# Editing a nanobody against an acyl carrier protein

The target is an acyl carrier protein from Actinomycetes, possibly one domain of a larger protein. The site spans helices and loops, with acidic residues alongside hydrophobic ones.

Target sequence: MTSPATTGPAYAAVLAEVTDALHTVLDDLELDDTPITPDTRFVEDLDLESIDLVTLTAELGGRYGDRVDFPAWFASLELSDIIGLTVGQLVQYIAGCLR

The binder is a 126-residue nanobody, numbered sequentially rather than by an antibody scheme.

Starting sequence: EVQLLESGGGLVQPGGSLRLSCAASGFTSSKRFMSWVRQAPGKGPEWVSGISGDGTIIYYADSVQGRFTISRDNSKNTLYLQMNSLRAEDTAVYYCARTFNLGDLFGYPGFYELSRGQGTLVTVSS

Predicted structure:
């Protein structure tokens, strides 16, 4: 039985998609040479504003359709969880929604 | 490394004016929602004013509305607070802060403080 994992084909595909969406919605100068990894934190490492998170998840919502519900997900999180949110956590949420 | 350096505080008489500055570095300041927070002696911190990265969205606490003006100059990475008609109750240490605006995510006003500078003291006394 294959458990959901933080590495694997589905995870890797979603990670690539999230990374692409970040590059689509952010200025290239702000992402310069910064590596995007599962441990990268949106607010603390990438210095994103709340509107950037809204824009990113709107972009991803367009790519994944009604299989994801980012407003509901954010409403379920504590504020400190949002401030500490990592790329890997977003990928894990999306991958979970796609099963 | 994030650095926030406030300046411009001092002693001023009631009715007077002061302009505070905050030099910012170590982050993309032109994108970041920034705030002024103050703490009066013996009191808890009080949020004073905030401004969006491009300067188009501005908020003031009721206690300073109409007397204080927040602004920024992104070419200098500097945040300002022009304080007019100063009162004794404005006496406080004033901090420049990087803040996360909660309104875009939750639809209600609120700010989460990410970091702040060391502060600059404003004393309003006759």
């Amino acid at each position: 039985m294959t458990s959901p994992a933080t590495t694997g084909p589905a995870y890797a595909a979603v990670l690539a998609e999230v990374t692409d969406a970040l590059h689509t919605v952010l200025d290239d100068l702000e992402l310069d040479d910064t590596p995007i990894t599962p441990d990268t934190r949106f607010v603390e490492d990438l210095d994103l504003e709340s509107i950037d998170l809204v824009t990113l998840t709107a972009e991803l919502g367009g790519r994944y359709g009604d299989r994801v519900d980012f407003p509901a997900w954010f409403a379920s999180l504590e504020l400190s969880d949002i401030i500490g949110l990592t790329v890997g956590q977003l990928v894990q949420y999306i991958a979970g929604c796609l099963r | 490394e994030v650095q926030l350096l406030e300046s411009g505080g001092g002693l001023v008489q009631p009715g007077g004016s002061l302009r505070l500055s905050c030099a910012a570095s170590g982050f993309t300041s032109s994108k970041r929602f920034m705030s002024w927070v103050r703490q009066a002696p013996g009191k808890g911190p009080e949020w004073v004013s905030g401004i969006s990265g491009d300067g188009t969205i501005i908020y003031y606490a009721d206690s300073v509305q109409g007397r204080f003006t927040i602004s920024r100059d992104n070419s200098k990475n500097t945040l300002y607070l022009q304080m007019n008609s100063l009162r004794a109750e404005d006496t406080a240490v004033y901090y420049c802060a990087r803040t996360f605006n909660l309104g875009d995510l939750f639809g209600y006003p609120g700010f989460y403080e990410l970091s702040r500078g060391q502060g600059t003291l404003v004393t309003v006394s006759s």

All structures and binding effects here are computed, not measured. Each mutant is made from the best design so far, called the template, and compared with it.

In the starting model, binder Arg32 in CDR1 forms salt bridges with target Asp47 and Glu49, while CDR3 supplies most of the hydrophobic contact.

## L102V + L105S

The predicted affinity conferred by L102V + L105S trails that of the template. In CDR3, Val102 keeps leucine's contact with target Leu79. Ser105 gains a hydrogen bond to target Ser50 but gives up Leu53, Val54 and Phe74. Lost hydrophobic packing is a plausible cause, though neither edit is tested alone.

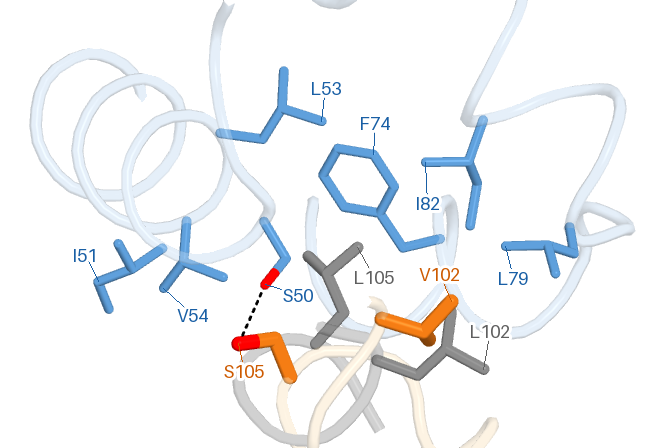
L102V + L105S near target Leu53, Val54, Phe74 and Leu79, with old side chains gray, new ones orange and target residues blue. The close-ups each come from a single predicted structure, whose polar contacts are dashed; only those that persist from model to model count as bonds in the text.

## G103Y + F111V

In silico, G103Y + F111V should raise affinity for the target. Neither CDR3 position touches the target steadily before or after, so contacts do not explain the gain. Both edits enter the template.

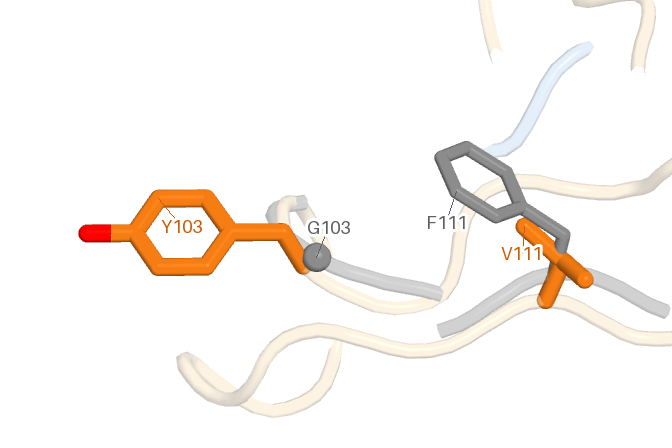
G103Y + F111V, with no target residue close enough to draw.

## F33Y

F33Y within CDR1 has a neutral influence on predicted binding. Either residue hydrogen-bonds to target Glu49 through its backbone, which an added hydroxyl need not disturb. The template keeps Phe33.

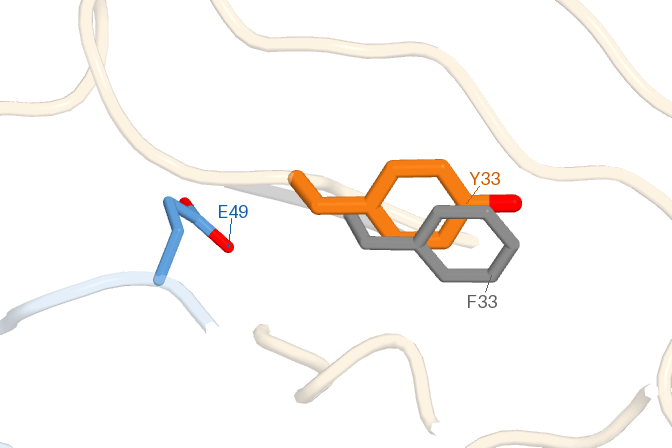
F33Y beside target Glu49.

## K31S + N101P

The K31S + N101P mutant is predicted to be a far weaker binder than the template. Binder Ser31 loses lysine's salt bridge to target Glu30 and only grazes Glu49. Binder Pro101 retains a backbone hydrogen bond to target Ser50, but its rigid ring may strain CDR3. Either edit could be responsible.

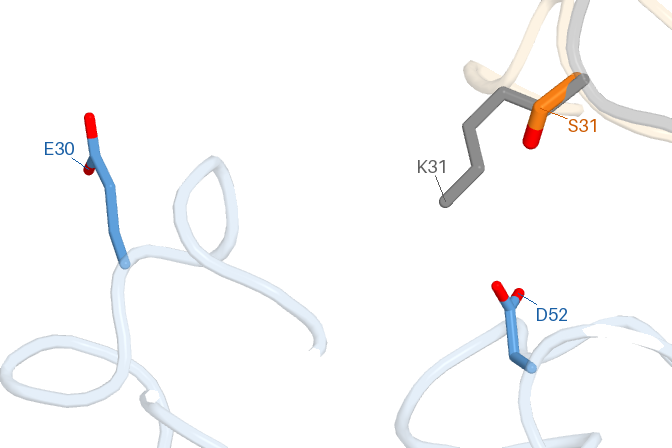
K31S beside target Glu30 and Asp52.

## K31S + L114D

The computed affinity with K31S + L114D falls far below the template's. Binder Lys31 had paired with target Glu30, and binder Leu114 had rested against target Val43. A charge beside that valine may be costly, but the mutant cannot be placed reliably on the target.

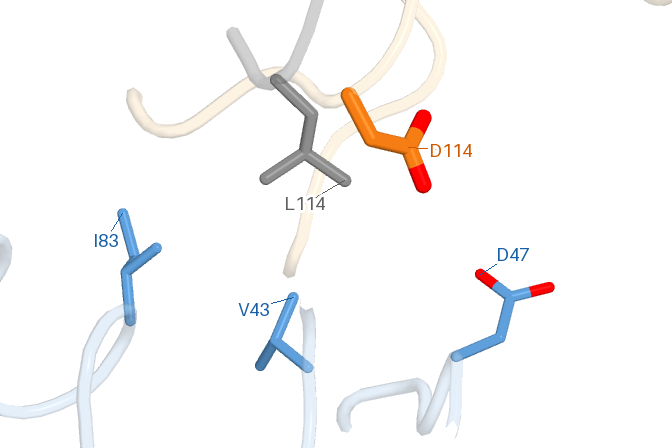
L114D near target Val43, Asp47 and Ile83.

## F100N

In silico, F100N should lower affinity sharply. Phe100 in CDR3 lies against target Val43, Glu49, Ser50, Leu53 and Ile83, and with asparagine there, no trustworthy complex emerges. A small polar amide probably cannot replace the ring across this largely hydrophobic surface.

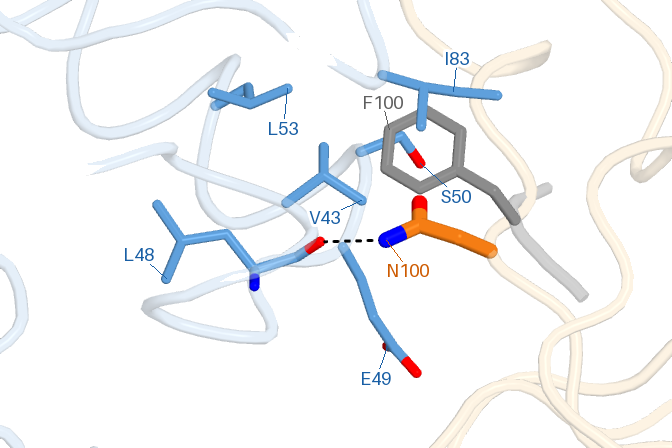
F100N among target Val43, Glu49, Ser50, Leu53 and Ile83.

## F33Y + N101L

F33Y + N101L strongly disfavors binding in the model. The original residues make backbone hydrogen bonds to target Glu49 and Ser50, respectively, while the mutant's placement is uncertain. Since F33Y alone is neutral, N101L is the likelier cause.

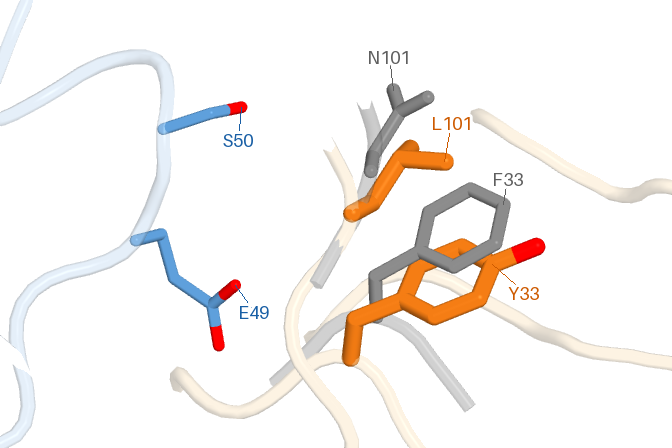
F33Y + N101L beside target Glu49 and Ser50.

## R98Y

The R98Y mutant is expected to bind more weakly than the template. Arg98, at the base of CDR3, forms a salt bridge with target Asp47, whereas uncharged tyrosine finds no steady partner. Binder Arg32 also rearranges its contacts, apparently without making up for the lost charge pair.

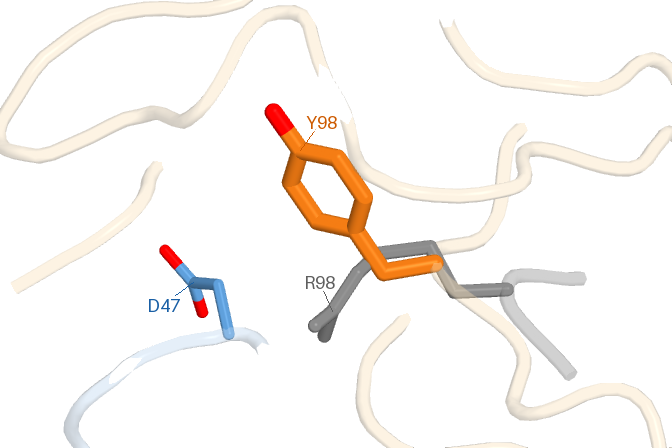
R98Y beside target Asp47.

## L105W

The modelled affinity conferred by L105W trails the template's. Binder Leu105 touches target Phe74, while tryptophan instead meets Ser50, Leu53, Val54 and Ile82. Neighbouring binder Asp104 loses its packing against target Ser50 and Ile51, suggesting that the bulky ring displaces part of the loop.

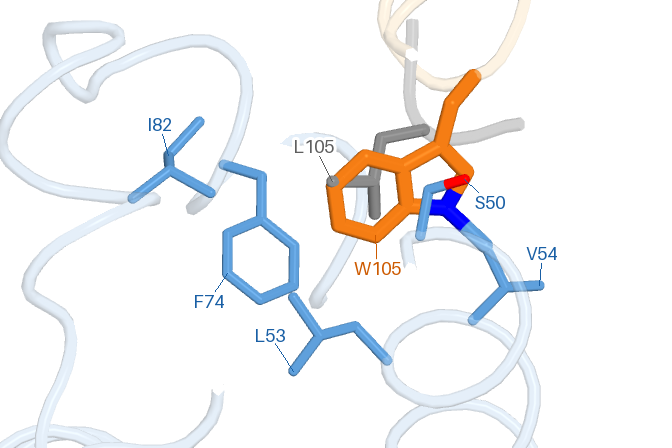
L105W among target Ser50, Leu53, Val54, Phe74 and Ile82.

## F33N + Y112H

By computation, F33N + Y112H should lower affinity. Binder Asn33 keeps the backbone bond to target Glu49, and binder His112 still touches target Leu79 and Ile83. However, binder Arg32 loses its backbone bond to target Glu49. Histidine may also cover those hydrophobic residues less well than tyrosine, though the edits' effects cannot be separated.

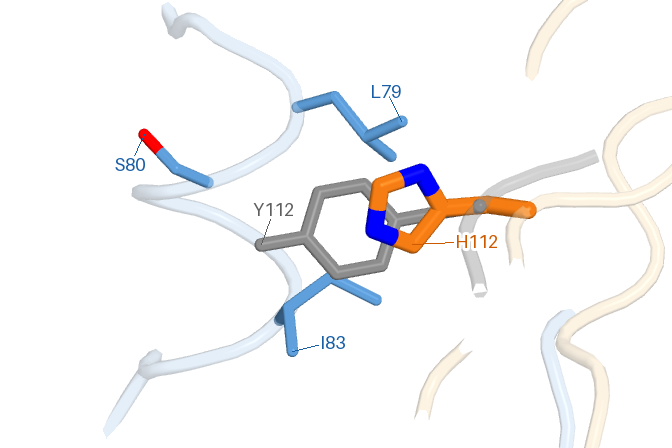
Y112H near target Leu79, Ser80 and Ile83.

## L102I

L102I within CDR3 is predicted to favor binding. Both isomers sit against target Leu79, so the contacts offer no clear explanation, although isoleucine's earlier branching may fit better. Ile102 joins the template.

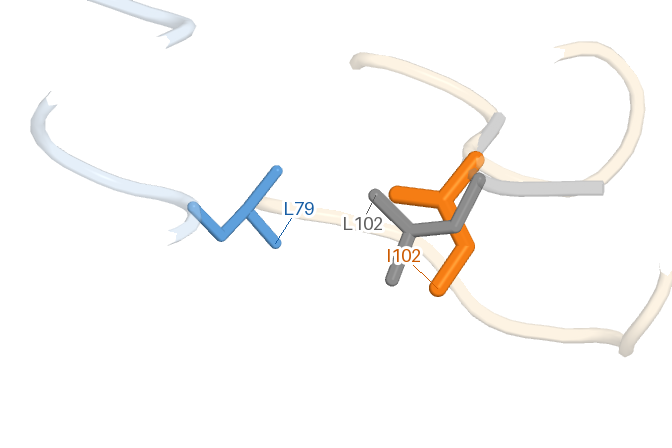
L102I beside target Leu79.

## I102R + D104L

The I102R + D104L mutant is a stronger predicted binder than the template. Binder Arg102 keeps the contact with target Leu79, adds Ile82, and hydrogen-bonds to the backbone of Phe74 and Leu77. Arginine suits such a spot because its long stem can pack while its tip reaches backbone carbonyls.

Binder Leu104 gives up aspartate's hydrogen bond to target Ser50 but stays against Ile51, removing a negative charge near an acidic target. Elsewhere, binder Phe100 gains contact with target Leu79 and Ile82, while binder Lys31 loses its bridge to target Glu30. Neither edit can be credited alone, and both carry forward.

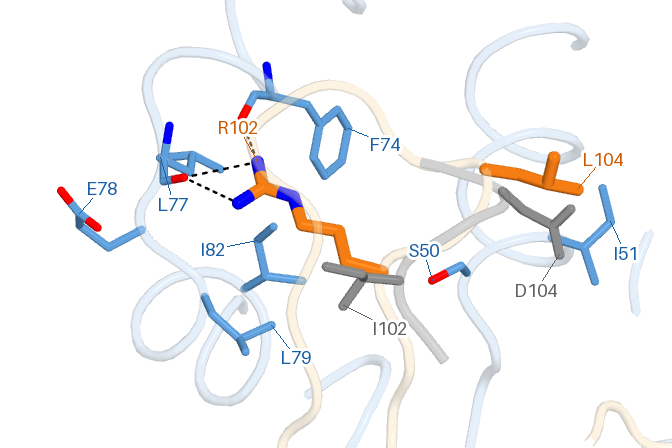
I102R + D104L near target Ser50, Ile51, Phe74, Leu77, Leu79 and Ile82.

## N101D + L114F

The predicted affinity with N101D + L114F lags far behind the template's. Binder Phe114 packs against target Val43 and Ile83, where leucine only brushed Val43, and binder Asp101 keeps the backbone bond to target Ser50. Yet binder Arg98 loses its bridge to target Asp47, and binder Arg32 loses contacts with target Leu48 and Glu49. The added negative charge may unsettle binding along this acidic loop.

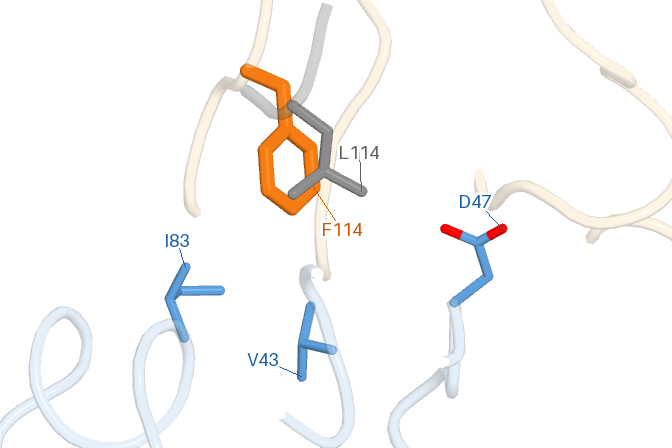
L114F near target Val43, Asp47 and Ile83.

## K31R + N101D

In silico, K31R + N101D should greatly reduce affinity. Binder Arg31 trades lysine's current partner, target Asp28, for Asp52 and touches Leu29. Binder Asp101 still bonds to target Ser50, but binder Tyr103 loses contact with that serine. A second large drop involving N101D casts suspicion on the aspartate.

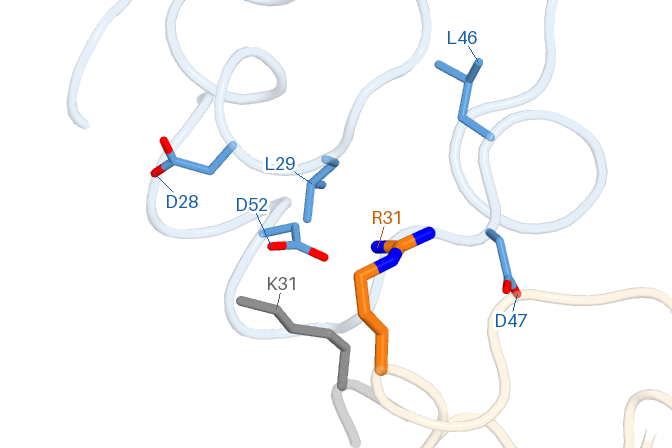
K31R near target Asp28, Leu29 and Asp52.

## K31R + F106Q

K31R + F106Q has a roughly neutral influence on modelled binding. Binder Arg31 bridges to target Asp28 and Asp52. In CDR3, Gln106 exchanges phenylalanine's packing against target Pro71 and Phe74 for contact with Ile82 and hydrogen bonds to the Phe74 and Leu77 backbone. Binder Arg102 loses those same interactions, so the exchange may cancel out. The template stays unchanged.

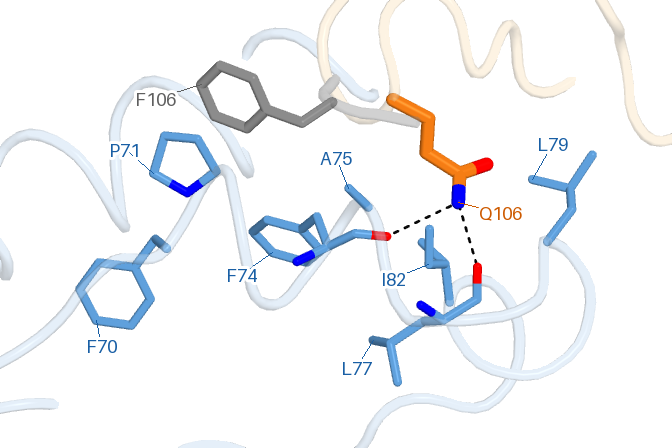
F106Q near target Pro71, Phe74, Leu77 and Ile82.

## F106Q + L114F

The F106Q + L114F mutant is essentially no different from the template in predicted binding. Binder Gln106 again takes over Arg102's hydrogen bonds to the target backbone, and binder Phe114 meets target Val43 and Ile83. Neither edit is kept. With L114F and K31R each tolerated alongside F106Q, N101D looks the likelier source of the earlier losses.

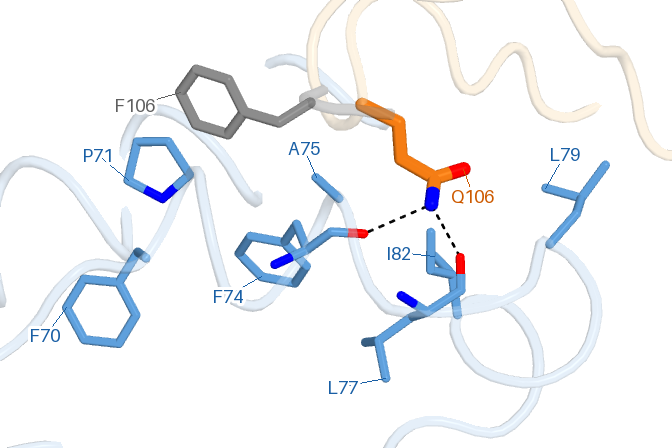
F106Q with target Phe70, Pro71, Phe74, Leu77 and Ile82.

## N101P + V111D

The computed affinity conferred by N101P + V111D falls far short of the template's. Beforehand, binder Asn101 bonds to target Ser50 and binder Val111 just reaches target Leu79. The mutant has no reliable bound arrangement. A constrained backbone, a charge near leucine, or both could be responsible.

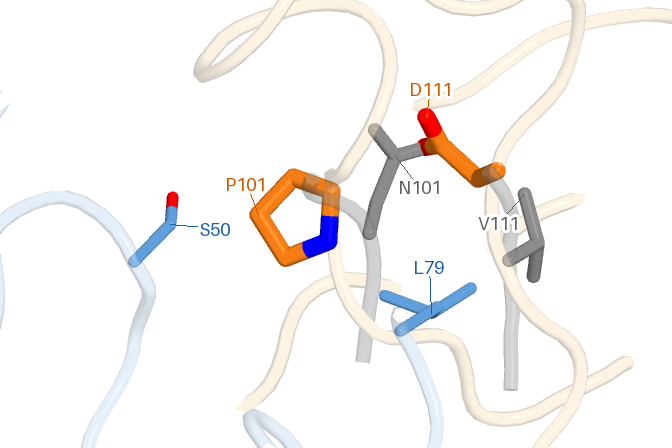
N101P + V111D near target Ser50 and Leu79.

## The final design

The best design is the I102R + D104L mutant, which differs from the start by L102R + G103Y + D104L + F111V. It is predicted to bind far better than the starting nanobody, with moderate confidence in its modelled interface.

Final sequence: EVQLLESGGGLVQPGGSLRLSCAASGFTSSKRFMSWVRQAPGKGPEWVSGISGDGTIIYYADSVQGRFTISRDNSKNTLYLQMNSLRAEDTAVYYCARTFNRYLLFGYPGVYELSRGQGTLVTVSS

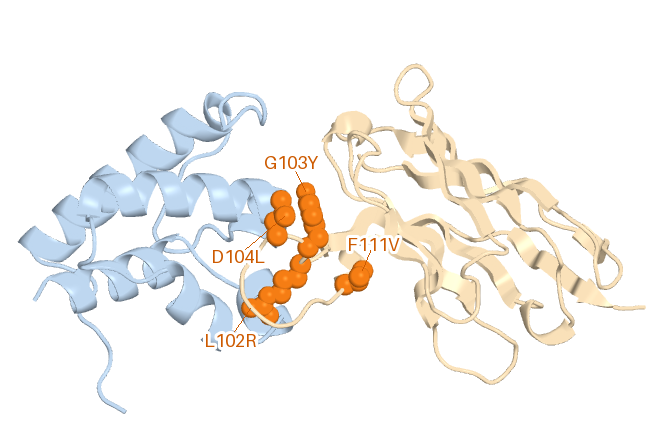
The final complex, with the target pale blue, the binder pale orange and side chains that differ from the start as orange spheres.

## What this target wants

The predictions favor positive side chains facing the target's acidic loops. Binder Arg32 and Arg98 engage target Asp47, with Arg32 also reaching Glu49, while lysine or arginine at binder position 31 can pair with target Asp28.

On the hydrophobic surface, they favor an aromatic ring at binder position 100 and leucine at 105, with Tyr112 covering target Leu79 and Ile83. The best combination adds binder Arg102, reaching the target backbone, and binder Leu104 against target Ile51. Binder Tyr103 and Val111 help as a pair, for unclear reasons.

The predictions argue against a small polar residue at binder position 100, tryptophan at 105 and loss of the charge at 98. Every mutant that adds aspartate to CDR3 or replaces Asn101 has much weaker predicted binding. Those edits always come with a second one, but the cautious choice is to keep Asn101 and avoid new negative charge in that loop.